# Reading a nanobody interface, one variant at a time

The target was an acyl-CoA thioester hydrolase from Reichenbachiella, an enzyme of the family that splits the thioester bond of acyl-CoA. The binder was a nanobody, numbered here sequentially along its chain.

Target sequence: MEYIEASISVRARFSEVDAMGVVWHGNYLKYFEDGREHLGETSNMSYMDIAKRGYFVPIVTAHVDYKSPLTFGDRIQITCRLIKSRSAKLIHEYEVKNLENNKVSCLGRTEQVFLNADTKELELTYPSFYEEWIGKTAWSTEA

Starting nanobody sequence: DVQLVESGGGLVQPGGSLRLSCAASESDISGYLMAWYRQGPGEQRELVAVITSVGLTGYADSVKGRFTISRDNAKNMVYLLMSNLRPEDTAVYYCNRYGEGPWGQGTQVTVSS

The predicted pose of the binder on its target:
């Protein structure tokens, strides 16, 4: 498996906690977005970079495994990986880790596709600028 | 194990039409991207068309304007309507989740005069 990754740390806010005293499950998708945006910025391939080239990259699949709860004030680390794929998809994997107890709070995976902004057609192959970026990227390897 | 069954292939003259069907019997495909692939004699399998869970579609340049992928989530089905068929479209056609294996038996399409 080849990938690139980046991490960001945040604190769980009071407004993110539900009536059960834990972070509401829907807010984990916002943590995923934070991680994904940070990775795009650090790797010079953000949503804005892709949009400037005339493409949208909508999320078409999301899978989430909730492992342990987060509560108000917990420091959390969000790690996002972009997984190298032969199919013209953006495959991101996420780990949300509670730094107060070193437990994984959530694991996630999203898939996005390239949508031509003008024709609204789904692209079956990576746009050439993205393929070039893939070729120039220093991918890490994990067995 | 293969959970998808392709059907609707056959022998057709150039310029003809066929509608391929893909039935999923053991898993709900409504939330997944689905694709049609084809493999001609001695060739590598190629991606022909993709459809998202919400109906966004994409096509290979060789079939654009002639083929239409569609889905009926209530019936757990995916279709490929092939129009204005050419001899070059002769292949075994496979349905699967986009980017996944393993592959089923496929359905043979033969276009000859």

No binding was measured for this document: every structure, contact and effect described here is a prediction.

The site combined two kinds of surface. One was nonpolar, formed by the target's Val60, Val113, Leu115, Leu122 and Leu124. The other was more polar, with the target's Arg86, Ser87 and Lys89 around Ala88, and Glu111, Glu121 and Glu123 nearby.

In the starting design, the binder's Leu33 (CDR1) sat against target Val60. In CDR2, Val50 covered Leu122 and Leu124, Leu56 met Leu115, and Thr57 shared a backbone-to-backbone hydrogen bond with Leu122. From the framework, Leu47 rested on Leu124 and Lys64 formed a salt bridge with Glu121. In CDR3, Tyr98 lay on Ser87 and Lys89, its side chain hydrogen-bonded to the backbone of Ala88, and its own backbone hydrogen-bonded to Lys89.

## 1. Y98H

This replacement exchanged the binder's CDR3 tyrosine for histidine. Tyr98 covered Ser87 and Lys89 and reached the backbone of Ala88 through its side chain.

The variant scored below the best design so far, so Tyr98 stayed. His98 kept contact with Ser87 and made backbone hydrogen bonds to Ser87 and Lys89, but lost the side-chain bond to Ala88 and the packing on Lys89. The binder's Glu100 gained salt bridges with target Lys89 and Arg109, while coming close to the like-charged Glu111. Histidine's smaller, more polar ring probably covered this patch less well.

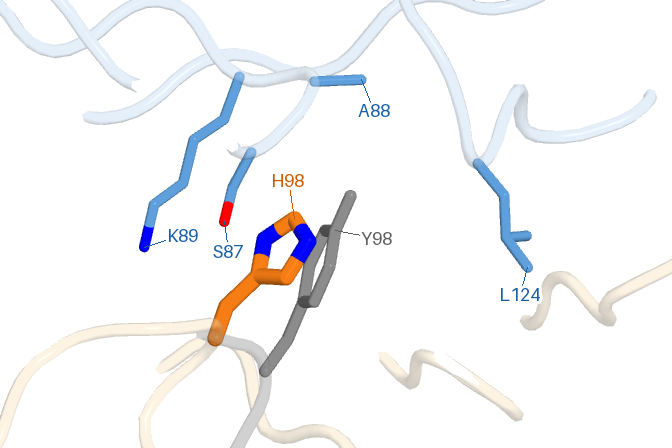
Close-up of Y98H, with the old side chain in gray, the new one in orange, and target residues Ser87, Ala88, Lys89 and Leu124 in blue. Each close-up shows one of several predicted models, with close polar atoms joined by dashes; the text goes by what most predictions agree on, which may be fewer bonds.

## 2. L33F, T52P and L56I

Three replacements came together. Leu33 packed against target Val60, Thr52 in CDR2 only grazed Val60 and Leu122, and Leu56 packed against Leu115.

Predicted affinity fell sharply, and none of the three was kept. The modelled complex was too uncertain for any new contacts to be read, so the contacts could not explain the loss or show which replacement caused it.

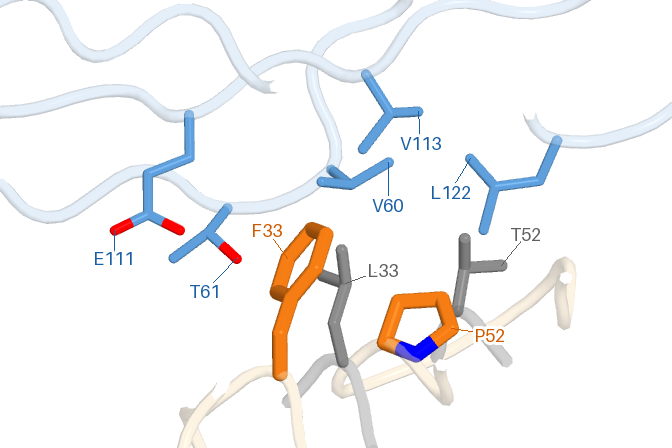
Close-up of L33F and T52P, with target residues Val60, Thr61, Glu111, Val113 and Leu122.

## 3. Y59F

Here a CDR2 tyrosine became phenylalanine, which removed only its hydroxyl group. Tyr59 had slight contact with target Leu122 and Leu124.

The predicted effect was neutral, and the best design so far kept Tyr59. Phe59 touched the same two leucines just as lightly. The hydroxyl probably contributed little here.

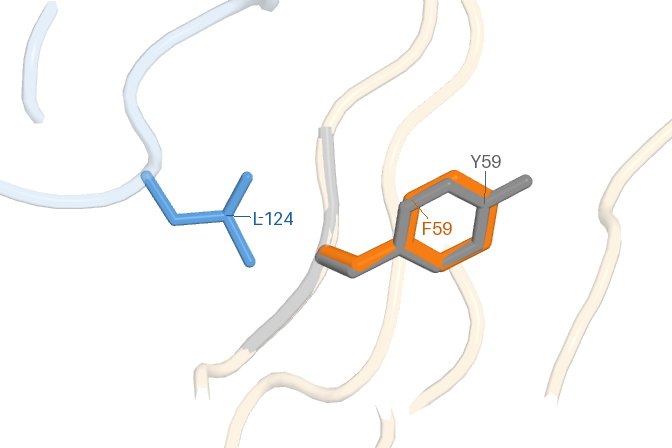
Close-up of Y59F, with target residue Leu124.

## 4. Y32V and L33R

Both replacements fell in CDR1. Tyr32 had no lasting contact with the target, whereas its neighbor Leu33 packed against Val60.

The predicted effect was strongly negative, and both original residues stayed. No trustworthy placement of the variant emerged, so its contacts could not be compared. A charged arginine probably suited nonpolar Val60 poorly, but the pair did not separate its effect from that of Val32.

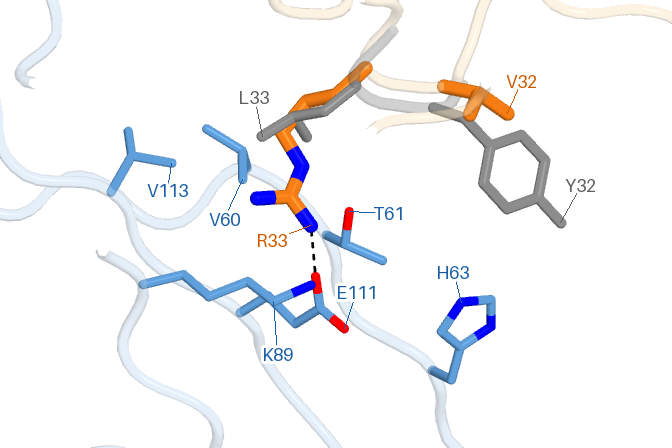
Close-up of L33R and Y32V, with target residues Val60, Thr61, His63, Lys89, Glu111 and Val113.

## 5. L33I, V54S and Y98N

This variant touched all three CDRs. Leu33 packed against Val60, Val54 made no steady contact with the target, and Tyr98 held the Ser87 to Lys89 patch by packing and hydrogen bonds.

It scored far below the best design so far, which remained unchanged. The model again gave no dependable interface. Asparagine has no aromatic ring to cover the patch, which may have mattered, but three replacements at once left the cause open.

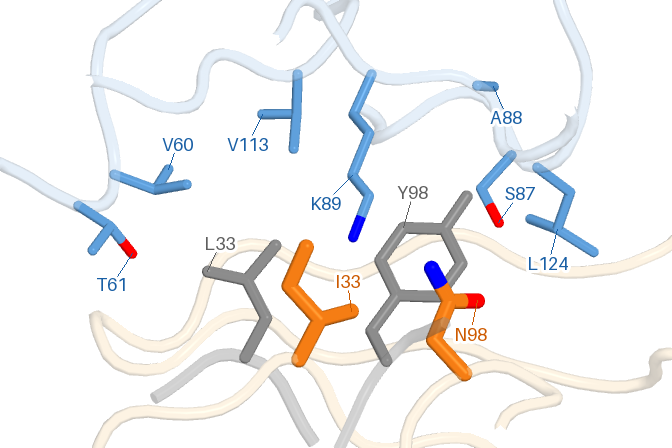
Close-up of Y98N and L33I, with target residues Val60, Thr61, Ser87, Ala88, Lys89, Val113 and Leu124.

## 6. L56W and Y98D

Leu56, which packed against Leu115, became tryptophan. Tyr98, with its contacts to Ser87, Ala88 and Lys89, became aspartate.

Predicted affinity dropped by a large margin, and neither replacement was carried forward. Trp56 spread over the target's Pro58, Leu115 and Leu122, and the binder's Thr52 now met Leu122, but Leu33 lost Val60. Asp98 formed a salt bridge with Lys89 while sitting near the like-charged Glu111. That repulsion, along with the lost aromatic ring, may have outweighed the new salt bridge, though the share due to Trp56 was not isolated.

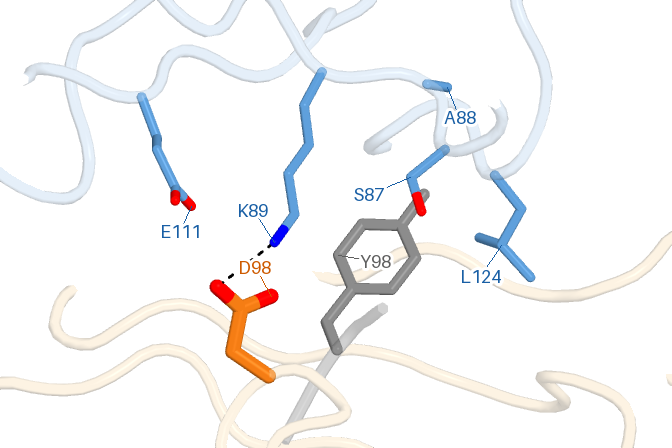
Close-up of Y98D, with target residues Ser87, Ala88, Lys89, Glu111 and Leu124.

## 7. L33I and Y98F

Leu33, in contact with Val60, became isoleucine, a side chain of the same size but different shape. Tyr98 became phenylalanine, which kept the ring but gave up the hydroxyl and its hydrogen bond to the backbone of Ala88.

The variant scored above the best design so far and took its place, so Ile33 and Phe98 were carried forward. Ile33 still packed against Val60. Phe98 covered Ser87, Ala88 and Lys89 and kept its backbone hydrogen bond to Lys89. Thr52 gained contact with Val113, while Leu56 lost its packing on Leu115. The nonpolar ring probably suited Ala88, but the gain could not be assigned to either replacement alone.

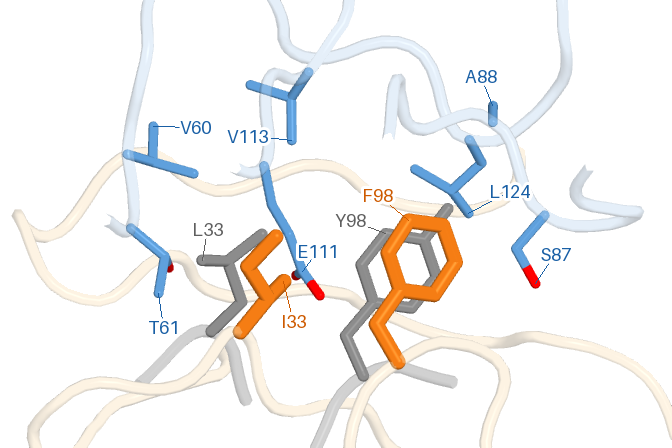
Close-up of Y98F and L33I, with target residues Val60, Thr61, Ser87, Ala88, Glu111, Val113 and Leu124.

## 8. V50T and Y59G

Val50 packed against target Leu122 and Leu124, and Tyr59 grazed Leu124. Threonine and glycine replaced them.

The predicted effect was strongly negative, so Val50 and Tyr59 remained. Thr50 only skimmed the two leucines, and Gly59 still lightly touched Leu124. Thr57 gained a backbone hydrogen bond with Leu122 and Thr52 moved onto that residue, but Thr52 lost Val113 and Phe98 lost Lys89. The more polar threonine probably matched the leucines less well than valine, although Gly59 may have contributed.

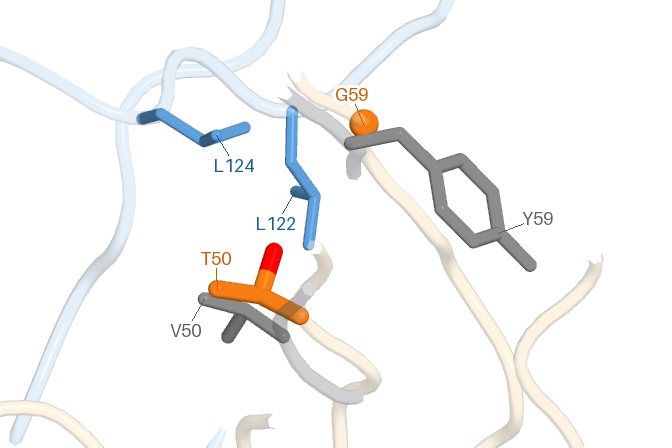
Close-up of V50T and Y59G, with target residues Leu122 and Leu124.

## 9. Y32F and F98Y

Tyr32 brushed target Thr61 and His63, and Phe98 covered Ser87, Ala88 and Lys89. One replacement removed a hydroxyl; the other restored the tyrosine at position 98.

The variant scored level with the best design so far, which kept Tyr32 and Phe98. Phe32 packed more fully on His63. Tyr98 regained its side-chain hydrogen bond to the backbone of Ala88 but no longer packed on that residue. The two aromatic residues may be nearly interchangeable at position 98, although a contribution from Phe32 could have hidden a difference.

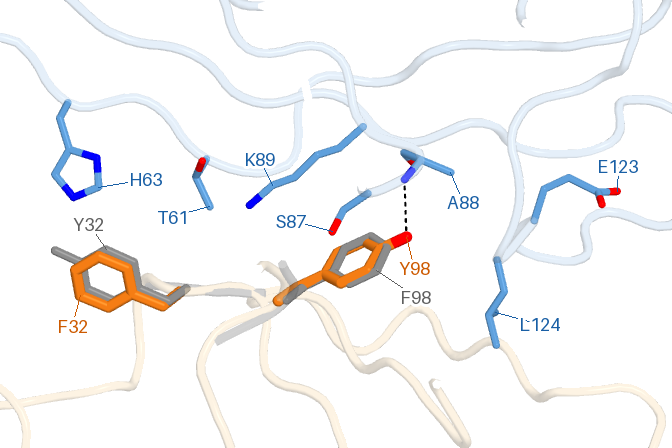
Close-up of F98Y and Y32F, with target residues Thr61, His63, Ser87, Ala88, Lys89, Glu123 and Leu124.

## 10. I33L and S53W

Ile33 packed against Val60, and the side chain of Ser53 hydrogen-bonded to that residue's backbone. The variant returned leucine to position 33 and placed a bulky tryptophan at 53.

Predicted affinity fell by a wide margin, and Ile33 and Ser53 stayed. Leu33 reached both Val60 and Val113, but Trp53 merely grazed Val60, without the hydrogen bond. Thr52 left Val60 and Val113 for Leu122, Val50 lost Leu122, and Thr57 gained a backbone hydrogen bond there. Tryptophan's bulk probably disturbed the neighboring contacts, though I33L was not tested separately.

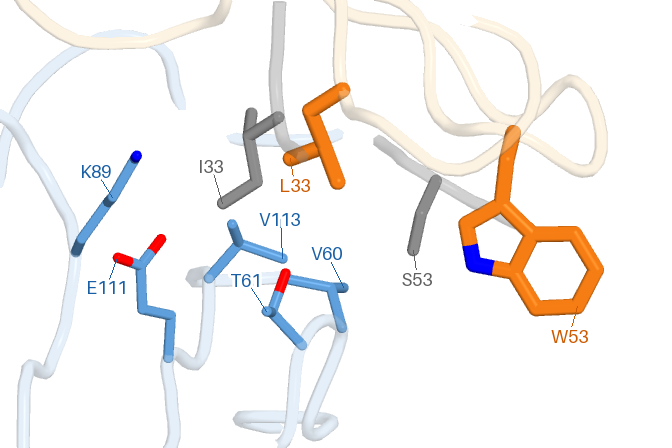
Close-up of I33L and S53W, with target residues Val60, Thr61, Lys89, Glu111 and Val113.

## 11. T52A, L56I and Y59V

All three replacements lay in CDR2. Thr52 packed against Val60 and Val113, Leu56 lightly touched Val60 and Leu122, and Tyr59 grazed Leu124.

The predicted effect was positive, and Ala52, Ile56 and Val59 joined the best design so far. Ala52 kept both valine contacts, Ile56 packed against Leu115 and Leu122, and Val59 still only grazed Leu124. Thr57 gained a backbone hydrogen bond with Leu122. Less polarity at position 52 probably suited the valines, but the three contributions could not be separated.

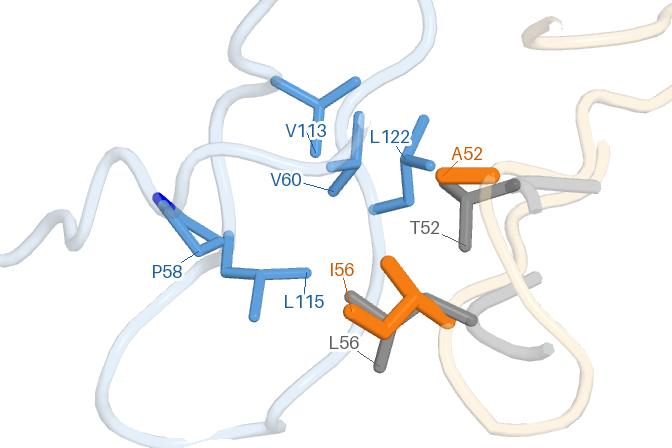
Close-up of T52A and L56I, with target residues Pro58, Val60, Val113, Leu115 and Leu122.

## 12. V59S and F98V

Val59 had only a light touch on Leu124. Phe98 packed over Ser87, Ala88 and Lys89, with a backbone hydrogen bond to Lys89.

The variant scored far below the best design so far, which retained Val59 and Phe98. No reliable pose was available to show what replaced the old contacts. Losing the aromatic ring at position 98 may have been costly, but V59S came with it.

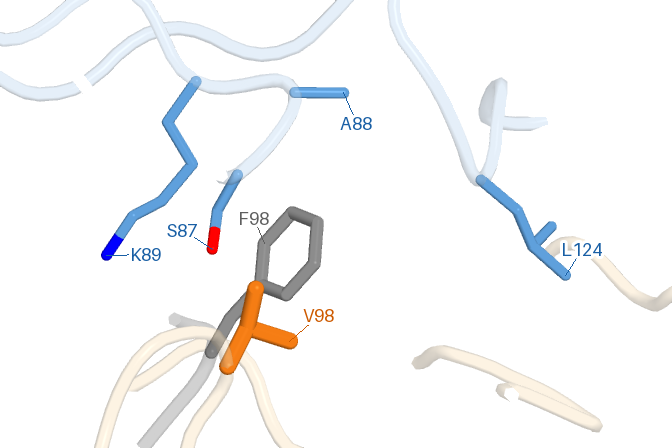
Close-up of F98V, with target residues Ser87, Ala88, Lys89 and Leu124.

## 13. Y32H

This single replacement returned to CDR1, where Tyr32 lightly touched Thr61 and His63.

Predicted affinity held steady, and Tyr32 was kept. His32 still brushed Thr61 but not His63, and the binder's Gly99 lost a backbone hydrogen bond to Ser87. Such light contacts at position 32 probably counted for little.

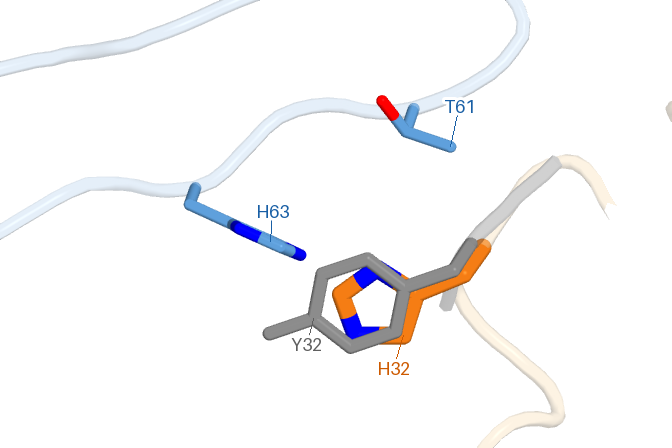
Close-up of Y32H, with target residues Thr61 and His63.

## 14. T57R and G58P

Thr57 shared a backbone-to-backbone hydrogen bond with Leu122, and neighboring Gly58 brushed Leu122 and Leu124. Arginine and proline replaced them.

The predicted effect was strongly negative, leaving Thr57 and Gly58 in place. The modelled complex was not secure enough to show new contacts. Arginine's size and charge may have fitted poorly beside the leucines, but the effect of proline could not be separated.

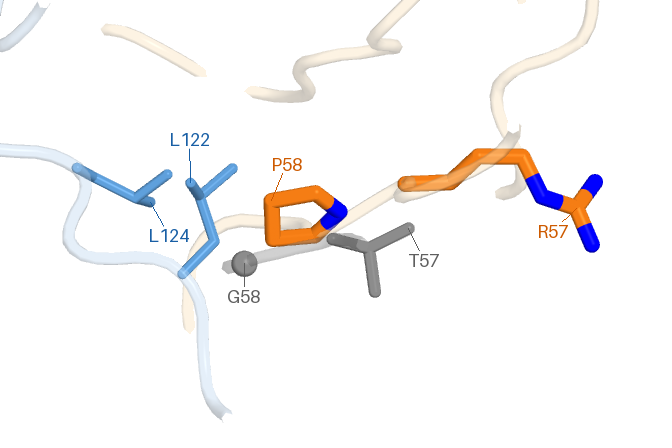
Close-up of G58P and T57R, with target residues Leu122 and Leu124.

## 15. F98W

Phe98 covered Ser87, Ala88 and Lys89 and held Lys89 through a backbone hydrogen bond. This replacement, made alone, substituted a larger aromatic side chain.

The variant scored above the best design so far, and Trp98 was adopted. It kept all of those contacts and also packed against Leu122 and Leu124, while Gly99 lost its backbone hydrogen bond to Ser87. The larger nonpolar surface probably explained the predicted gain, which here belonged to a single replacement.

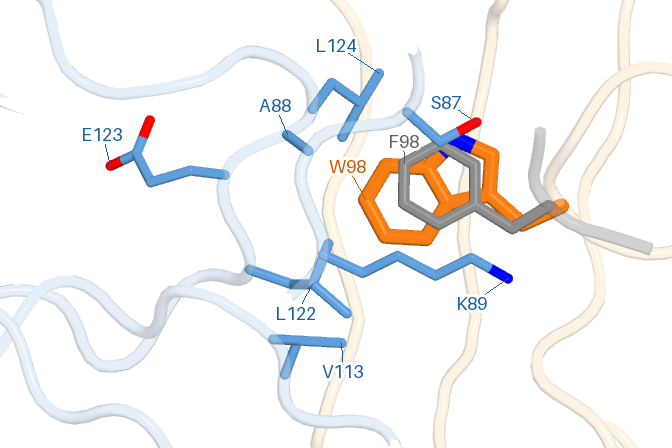
Close-up of F98W, with target residues Ser87, Ala88, Lys89, Val113, Leu122, Glu123 and Leu124.

## The final design

The variant with Trp98 was the best overall. It combined L33I, T52A, L56I, Y59V and Y98W relative to the start, scored far above it, and had a confidently predicted interface.

Final nanobody sequence: DVQLVESGGGLVQPGGSLRLSCAASESDISGYIMAWYRQGPGEQRELVAVIASVGITGVADSVKGRFTISRDNAKNMVYLLMSNLRPEDTAVYYCNRWGEGPWGQGTQVTVSS

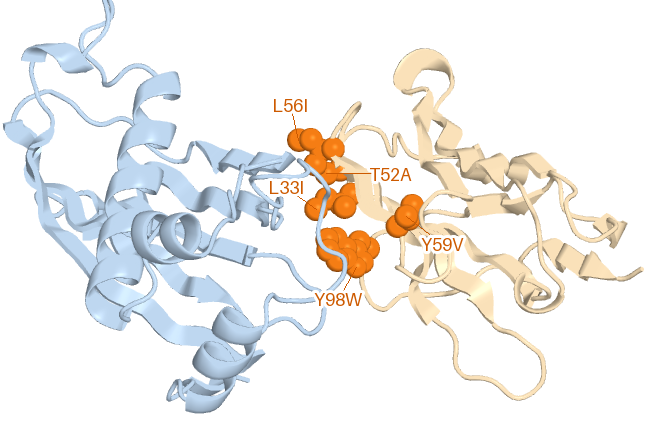
The whole final complex, with the target in pale blue, the binder in pale orange, and side chains that differ from the start shown as orange spheres.

## What this target wants from a binder

The predictions favored a large aromatic side chain at binder position 98, where the target's Ser87, Ala88 and Lys89 lay beside Leu122 and Leu124. Tryptophan did best, and phenylalanine and tyrosine appeared close to each other. Histidine alone was worse, while asparagine, aspartate and valine appeared only in mixed variants that fell far behind.

Around Val60, Leu115 and Leu122, they favored compact nonpolar residues: isoleucine at 33 and 56, and alanine at 52. These gains came in groups, so each residue's share remained uncertain. Valine at 50 packed on Leu122 and Leu124, and the variant with threonine there lost much of that contact. The final model also kept Leu47 on Leu124, the Thr57 backbone hydrogen bond with Leu122, and the Lys64 salt bridge with Glu121.

Positions 32 and 59 tolerated some conservative change, with only light target contact. The predictions advised against putting negative charge near Glu111, and gave reason for caution with arginine at 33 or 57, tryptophan at 53, and proline at 52 or 58, though none of these was tested alone.